User: My target is a DUF2383 domain-containing protein from Hymenobacter roseosalivarius, possibly just one domain of it, with this sequence: MHCQPFPRAAVCYTGLTRPPLSDSFPLLLNAMATENNDGTASLQELLLFVNDRIEGYKKAVEESKDHEMQGYYKQLVSQSQQFANELNAYLRKQGEDPETGTTLKGKLYRGWTDAKALLTATDEKAILSSNVYGEEWALKAYQDALDDHHLPASIRPAVERQFHISEKTYKKLKKLEHST
The binder is a nanobody, and it starts as: QVQLVESGGGSVQAGGSLRLSCAASGTDADTTIFGWFRQAPGKEREGVAALAPALGSAYYADSVKGRFTVSLDNAKNTVYLQMNSLKPEDTALYYCAAHDVLLGSKSGRGGFDYWGQGTQVTVSA

A model of the two together, with the target as the first chain:
């Protein structure tokens, strides 16, 4: 069994002479954290990519010059925020802090999109292609979470629902990209 | 602590070549996007090339594509702009720029936060 330490748990239970498996494992909290930590870690990883979706569609709203597409990107911002809120609400119930970070790869890609826009005019097809790329990574992250046998059963239906919605979003973006 | 120092500018005849260097200190190639910009007298500054080393990607303005190449020497932490088949319209003050995606953008859109002082390139007909 892998013992994942909480900060300074050695002092929290029975006062025994355990060397720190690492810091601060309260006896009860350790057991709960270890059992949920692996499944919680899957959710935290997935949330990085969901937060990448939020930032990517916010950027698409800013860059798009097509009024109807801006409306669609705003809907996708709201959708992605709801996804993140749902997963973070679960983390909160497990005693974890919400995950608000994004992946380094996502940060690099968004910065790269900005750099390219400074060199040439961004068009709607370029915005669509950027978001198709982001959806591919998000779908992979959803699939990885669903394939993780540690994913808690209570959150699995939500993750499955979010995955299927994201699949539909991906197909729609791909169709729009081809027609643009 | 980020500092960018350009060098390698000069005068050259049309059709010639120059290589600009940008010695970058305080940057991390894994998190940094580099850019080259230029400004001709009486014109607005324009982007020339960009490099994202961690993404393995480079991008060029249409006006220089096929003639200019941007690269990074990781060991020297130096960004290069190789300029071939130079034209009089390439005459400008050339700037190196950098953006670190982890340190946050002061522009709010991931614009370039750090700039060198520039190096002059003059291409005579």
């Amino acid at each position: 069994m892998h013992c994942q330490p909480f900060p300074r748990a050695a002092v929290c239970y029975t006062g025994l002479t355990r060397p720190p498996l690492s810091d601060s494992f309260p006896l009860l909290l350790n057991a709960m954290a270890t059992e949920n930590n692996d499944g919680t870690a899957s959710l935290q990883e997935l949330l990085l990519f969901v937060n990448d979706r939020i930032e990517g569609y916010k950027k698409a709203v800013e860059e798009s010059k097509d009024h109807e597409m801006q409306g669609y990107y705003k809907q996708l911002v709201s959708q992605s925020q709801q996804f993140a809120n749902e997963l973070n609400a679960y983390l909160r119930k497990q005693g974890e802090d919400p995950e608000t970070g994004t992946t380094l790869k996502g940060k690099l890609y968004r910065g790269w999109t900005d750099a390219k826009a400074l060199l040439t005019a961004t068009d709607e097809k370029a915005i669509l292609s950027s978001n198709v790329y982001g959806e591919e990574w998000a779908l992979k992250a959803y699939q990885d979470a669903l394939d993780d046998h540690h994913l808690p059963a209570s959150i699995r239906p939500a993750v499955e629902r979010q995955f299927h919605i994201s699949e539909k979003t991906y197909k729609k973006l791909k169709k729009l990209e081809h027609s643009t | 602590q980020v500092q960018l120092v350009e060098s390698g500018g000069g005068s050259v005849q049309a059709g010639g070549s120059l290589r600009l260097s940008c010695a970058a200190s305080g940057t991390d190639a894994d998190t940094t996007i580099f850019g080259w910009f230029r400004q001709a007298p009486g014109k607005e500054r324009e982007g020339v090339a960009a490099l994202a080393p961690a993404l393995g990607s480079a991008y060029y303005a249409d006006s220089v594509k096929g003639r200019f190449t941007v690269s990074l020497d990781n060991a020297k932490n130096t960004v290069y702009l190789q300029m071939n088949s130079l034209k009089p319209e390439d005459t400008a003050l050339y700037y190196c720029a950098a953006h670190d995606v982890l340190l946050g953008s002061k522009s709010g859109r991931g614009g370039f936060d750090y700039w060198g002082q520039g190096t002059q390139v003059t291409v005579s007909a």
How does that starting design sit on the target?

Advisor: Mostly through its CDR2 and CDR3 loops, against target helices. In CDR2, A50, A52, L55, S57 and Y59 all touch target W112, with L55 also reaching target L108 and Y59 reaching K116, L119 and T120. I33 in CDR1 meets target G111 and W112. In CDR3, V101 and L102 cover target K107, with L108 and L104 beside it, R109 forms a salt bridge with target E62, and F112 lies on target A115 and L118, near framework F37. Residues are numbered sequentially along each chain. The structures and the verdicts alike are a prediction model's reading of the interface; nothing here was measured in a lab. Each mutant is built from the incumbent, the best design so far, and takes its place only if it is predicted to bind better.

User: Take S107T first. What is the binding consequence?

Advisor: None, as predicted; the incumbent stays. S107 is in CDR3 and has no steady contact with the target, and T107 has none either. This small polar replacement leaves the modelled interface much as it was, which fits the flat result.

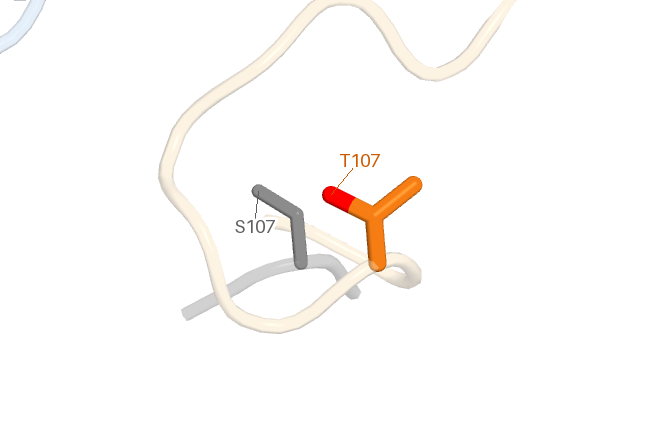
S107T in close-up, with the old side chain in gray and the new one in orange; no target residue is close enough to be drawn. Here and below, any dashes link polar atoms that lie close in one sampled model; the text counts only contacts that most of the models share.

User: Now R109Y, also in CDR3. Tighter, looser or same binding?

Advisor: About the same, by prediction, so R109 is kept. The arginine's salt bridge with target E62 disappears, and Y109 rests on target L118 instead. Perhaps the new apolar contact makes up for the lost charge pair.

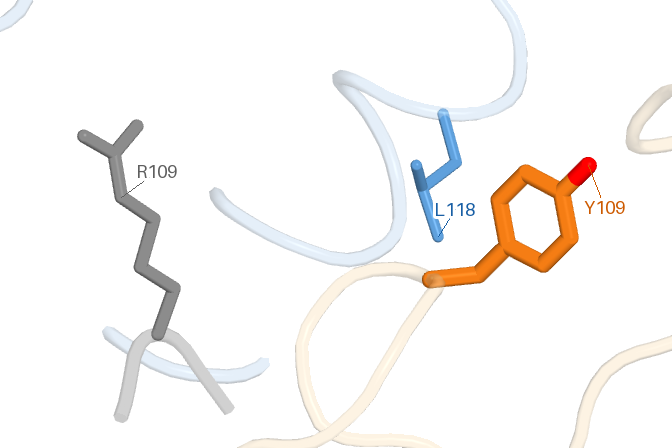
R109Y in close-up, with target L118.

User: What's the verdict on L102Y?

Advisor: Neutral: predicted binding is roughly unchanged, and the incumbent keeps L102. This CDR3 residue lies on target L104 and K107, and the tyrosine holds both. The pose shifts a little, so binder L55 gains target Y109 while A54 loses target L108. An aromatic side chain seems tolerated here, without a clear advantage.

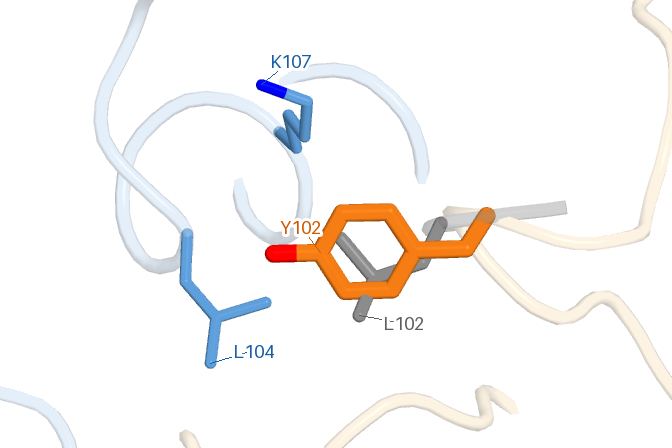
L102Y in close-up, with target L104 and K107.

User: Could V101P give the binder a tighter hold on the target?

Advisor: No, a much looser one is predicted, and V101 stays. In the incumbent this CDR3 valine sits against target K107 and L108. With P101 the model no longer settles on a dependable interface. Proline restricts the backbone, so the loop may be unable to keep its shape, though that is an inference.

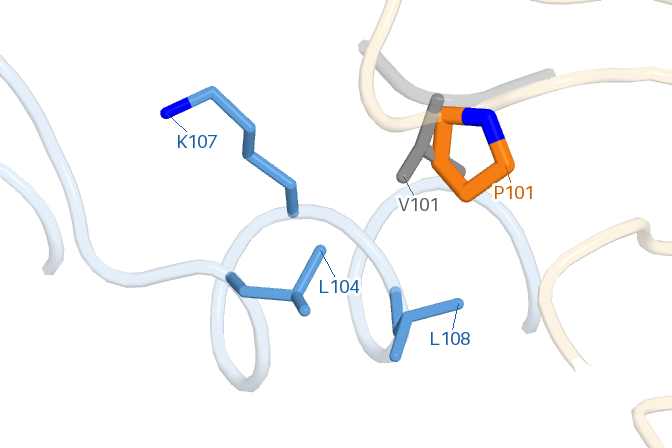
V101P in close-up, with target L104, K107 and L108.

User: Next is S57F, in CDR2. Does it make the binder stick better to the target?

Advisor: Yes, predicted binding improves by a large margin, and S57F is carried forward into a new incumbent. S57 touched only target W112. F57 keeps that contact and adds target H2, Y109 and Y133, while L55 also gains Y109 and A54 loses L108. A large aromatic side chain probably suits this aromatic-rich patch far better than a small polar one.

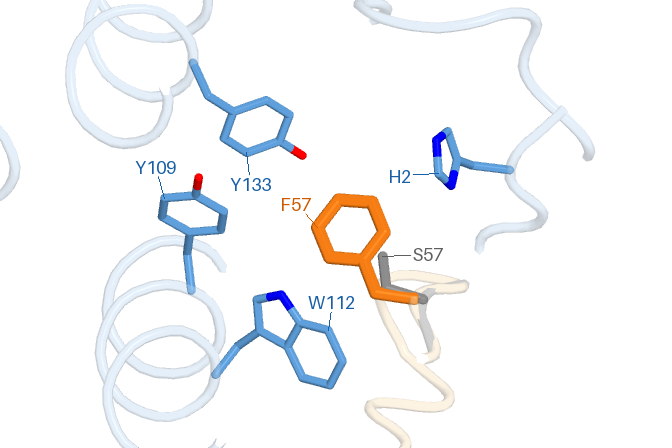
S57F in close-up, with target H2, Y109, W112 and Y133.

User: With F57 in place, is binding gained or reduced with L55I/L102A?

Advisor: Reduced, and heavily, in the prediction; the incumbent stands. L55 had been touching target L108, Y109 and W112, and L102 target L104 and K107. For the double mutant the model gives no trustworthy placement of either residue. Alanine is much smaller than leucine, so lost apolar contact may contribute, but the two replacements can't be separated.

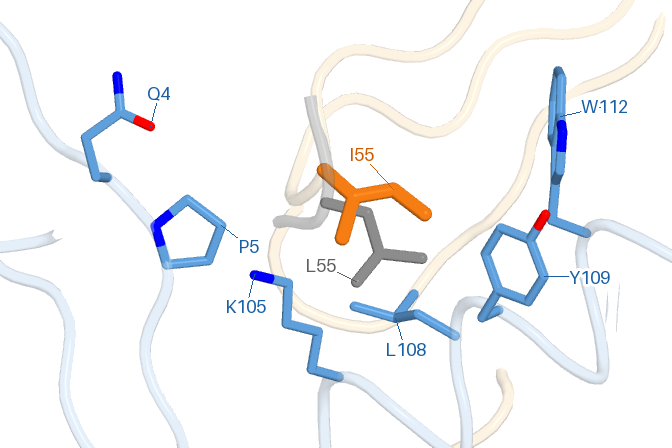
L55I in close-up, with target Q4, P5, K105, L108, Y109 and W112.

User: And T31S/L102A?

Advisor: Decline, and a large one as modelled, so neither replacement is kept. T31 in CDR1 lies on target L104, and S31 only grazes it and L108. A102 loses the steady contacts L102 made with target L104 and K107, and L55 lets go of W112. Both new side chains are smaller, which may thin the contact around L104; the shares of each are unknown.

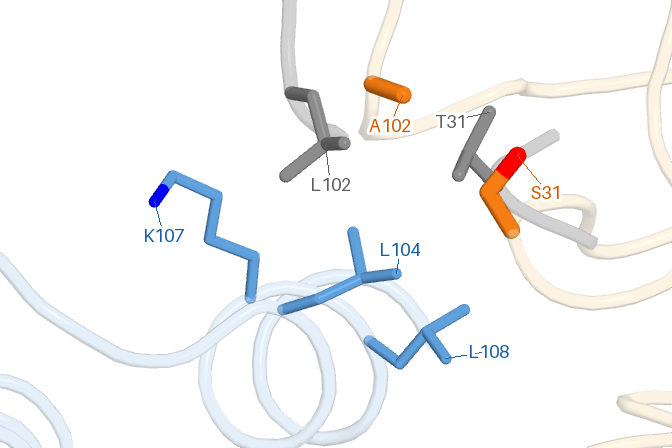
T31S/L102A in close-up, with target L104, K107 and L108.

User: A54F/L55V changes two neighbours in CDR2. Tighter, looser or same?

Advisor: Much looser, by prediction, and the incumbent is unchanged. A54 sits at the edge, only lightly near target P5 and L108, while L55 is well buried on target L108, Y109 and W112. The model finds no reliable interface for the pair. Adding bulk at 54 while trimming 55 may upset the fit, but which matters more is open.

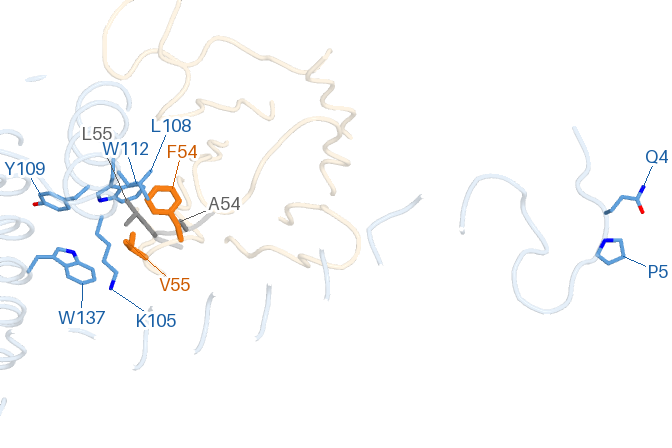
A54F/L55V in close-up, with target Q4, P5, K105, L108, Y109, W112 and W137.

User: What's the verdict on Y59W/R109G?

Advisor: Unfavourable, with far weaker binding predicted; Y59 and R109 remain. W59 keeps target W112, L119 and T120 but drops K116. R109, which in this incumbent only skims target D114, becomes a glycine with no steady contact. The pose also shifts: F37 gains target L119, and L55 loses W112. That last loss may matter, but the contacts don't assign blame to either replacement.

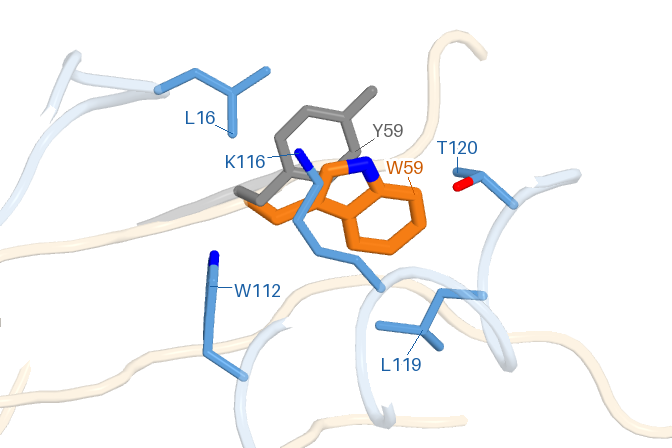
Y59W in close-up, with target L16, W112, K116, L119 and T120.

User: Could G56S/V101H tighten the hold?

Advisor: No, the hold is predicted to be far looser, and the incumbent carries on. G56 in CDR2 makes a backbone hydrogen bond to target H2, and V101 sits on target K107 and L108. Neither arrangement survives with any certainty in the model. Histidine is more polar than valine and may suit the spot beside L108 less well, but G56S could be at fault too.

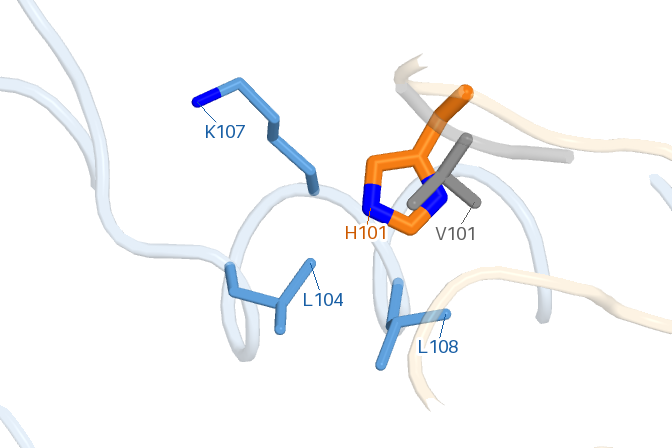
V101H in close-up, with target L104, K107 and L108.

User: Does L55F/F57V make the binder stick better?

Advisor: No, predicted binding gets worse, so L55 and F57 stay. F55 still touches target L108, Y109 and W112, and A54 gains L108 as the pose shifts. V57, however, keeps only W112, giving up target H2, Y109 and Y133. The smaller, non-aromatic valine is a likely contributor, though the pair was tested together.

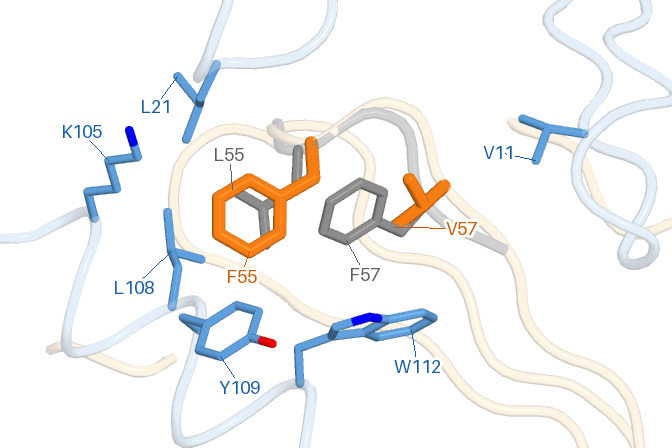
L55F/F57V in close-up, with target V11, L21, K105, L108, Y109 and W112.

User: Is binding gained or reduced with D30R/V101F?

Advisor: Reduced, by a wide margin in the prediction, and the incumbent holds. D30 in CDR1 is only loosely near target F6, L104 and L108, while V101 makes firm contact with K107 and L108. The model offers no dependable pose for the mutant. D30R reverses a charge and V101F adds bulk; either could be responsible.

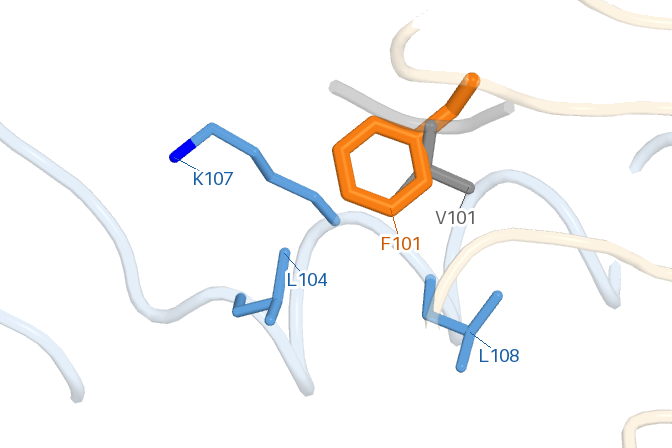
V101F in close-up, with target L104, K107 and L108.

User: I33V/A50V, then: the consequence?

Advisor: Improvement, as predicted, and both replacements go into the new incumbent. V33 in CDR1 touches target G111 and W112 more lightly than I33 did. V50 in CDR2 keeps target W112 and L119 and adds A115. The larger apolar side chain at 50 may be what helps, but the pose shifts and the two were not tested apart.

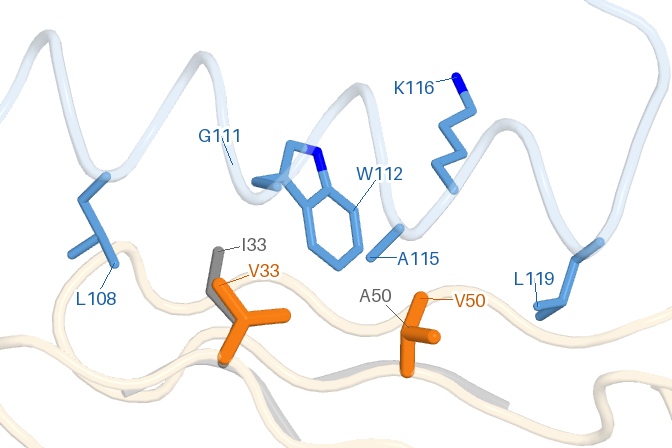
I33V/A50V in close-up, with target L108, G111, W112, A115, K116 and L119.

User: S105D/S107T brings back the threonine, now with a partner. Tighter, looser or same?

Advisor: Tighter, by prediction, and both replacements are carried forward. D105 has no steady target contact, but T107 now makes a backbone hydrogen bond to target R110. Nearby, K106 gains a backbone hydrogen bond to target T102, and R109 reaches K59 and forms a salt bridge with E62. The extra polar contacts may explain the gain. S107T alone did nothing in the starting design, but the background has changed, so D105 can't be given the credit.

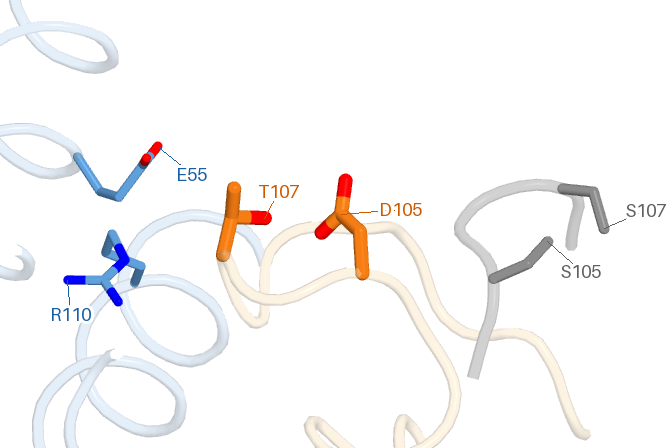
S105D/S107T in close-up, with target E55 and R110.

User: What's the verdict on F57L?

Advisor: Unfavourable: weaker binding is predicted, and F57 stays. L57 still touches target Y109 and W112 but loses Y133, and K106 loses its backbone hydrogen bond to target T102. Leucine is apolar but smaller and not aromatic, which probably suits this patch less well.

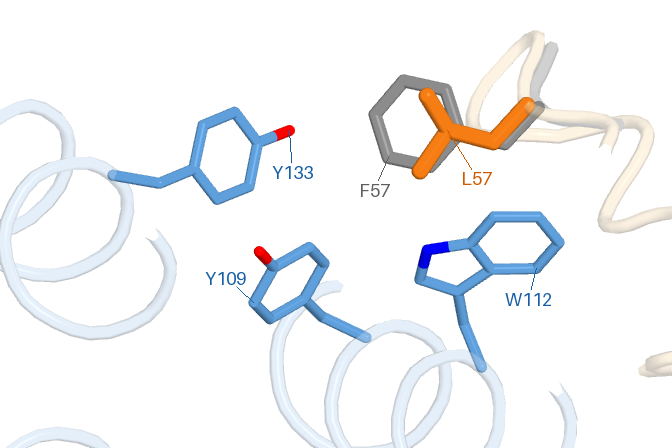
F57L in close-up, with target Y109, W112 and Y133.

User: Could V101L give a tighter hold?

Advisor: No, a looser one is predicted, so V101 stays. L101 keeps target K107 and L108, and binder G108 gains a backbone hydrogen bond with target G111. Against that, L102 loses K107 and K106 loses its bond to T102. Even one extra carbon may disturb the neighbouring loop contacts.

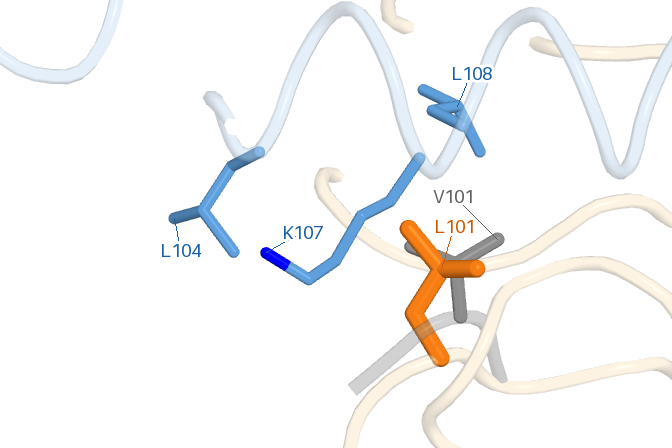
V101L in close-up, with target L104, K107 and L108.

User: So which design ends up best, and what does this target want from a binder?

Advisor: The best is the incumbent carrying S57F, I33V/A50V and S105D/S107T, predicted to bind far better than the start: QVQLVESGGGSVQAGGSLRLSCAASGTDADTTVFGWFRQAPGKEREGVAVLAPALGFAYYADSVKGRFTVSLDNAKNTVYLQMNSLKPEDTALYYCAAHDVLLGDKTGRGGFDYWGQGTQVTVSA

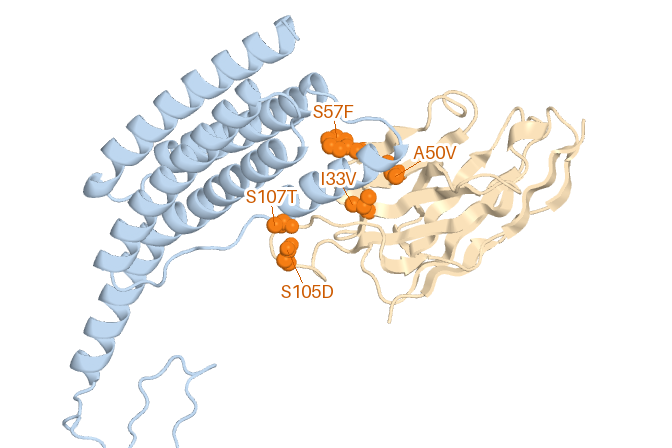
The whole final complex, target in pale blue and binder in pale orange, with the side chains that differ from the start as orange spheres.

The predictions favor an apolar, aromatic CDR2 surface centred on target W112. Position 57 is the clearest case: phenylalanine, reaching target Y109, W112 and Y133, beats serine and leucine in single tests, and valine fared poorly in a pair. L55 belongs to the same patch; isoleucine, valine and phenylalanine there all came with losses, but always beside another replacement. Valine at 50 looks useful, though it arrived with I33V.

In CDR3, keep V101 against target K107 and L108. Proline and leucine each lose on their own, and histidine and phenylalanine lose in pairs. Position 102 seems to want a sizeable side chain on target L104 and K107: tyrosine matches leucine, while alanine appears only in losing pairs. R109 can pair with target E62 and D114, yet tyrosine did as well in the starting design, so its charge is not clearly essential. Above all, avoid shrinking F57 or reshaping the loop at V101.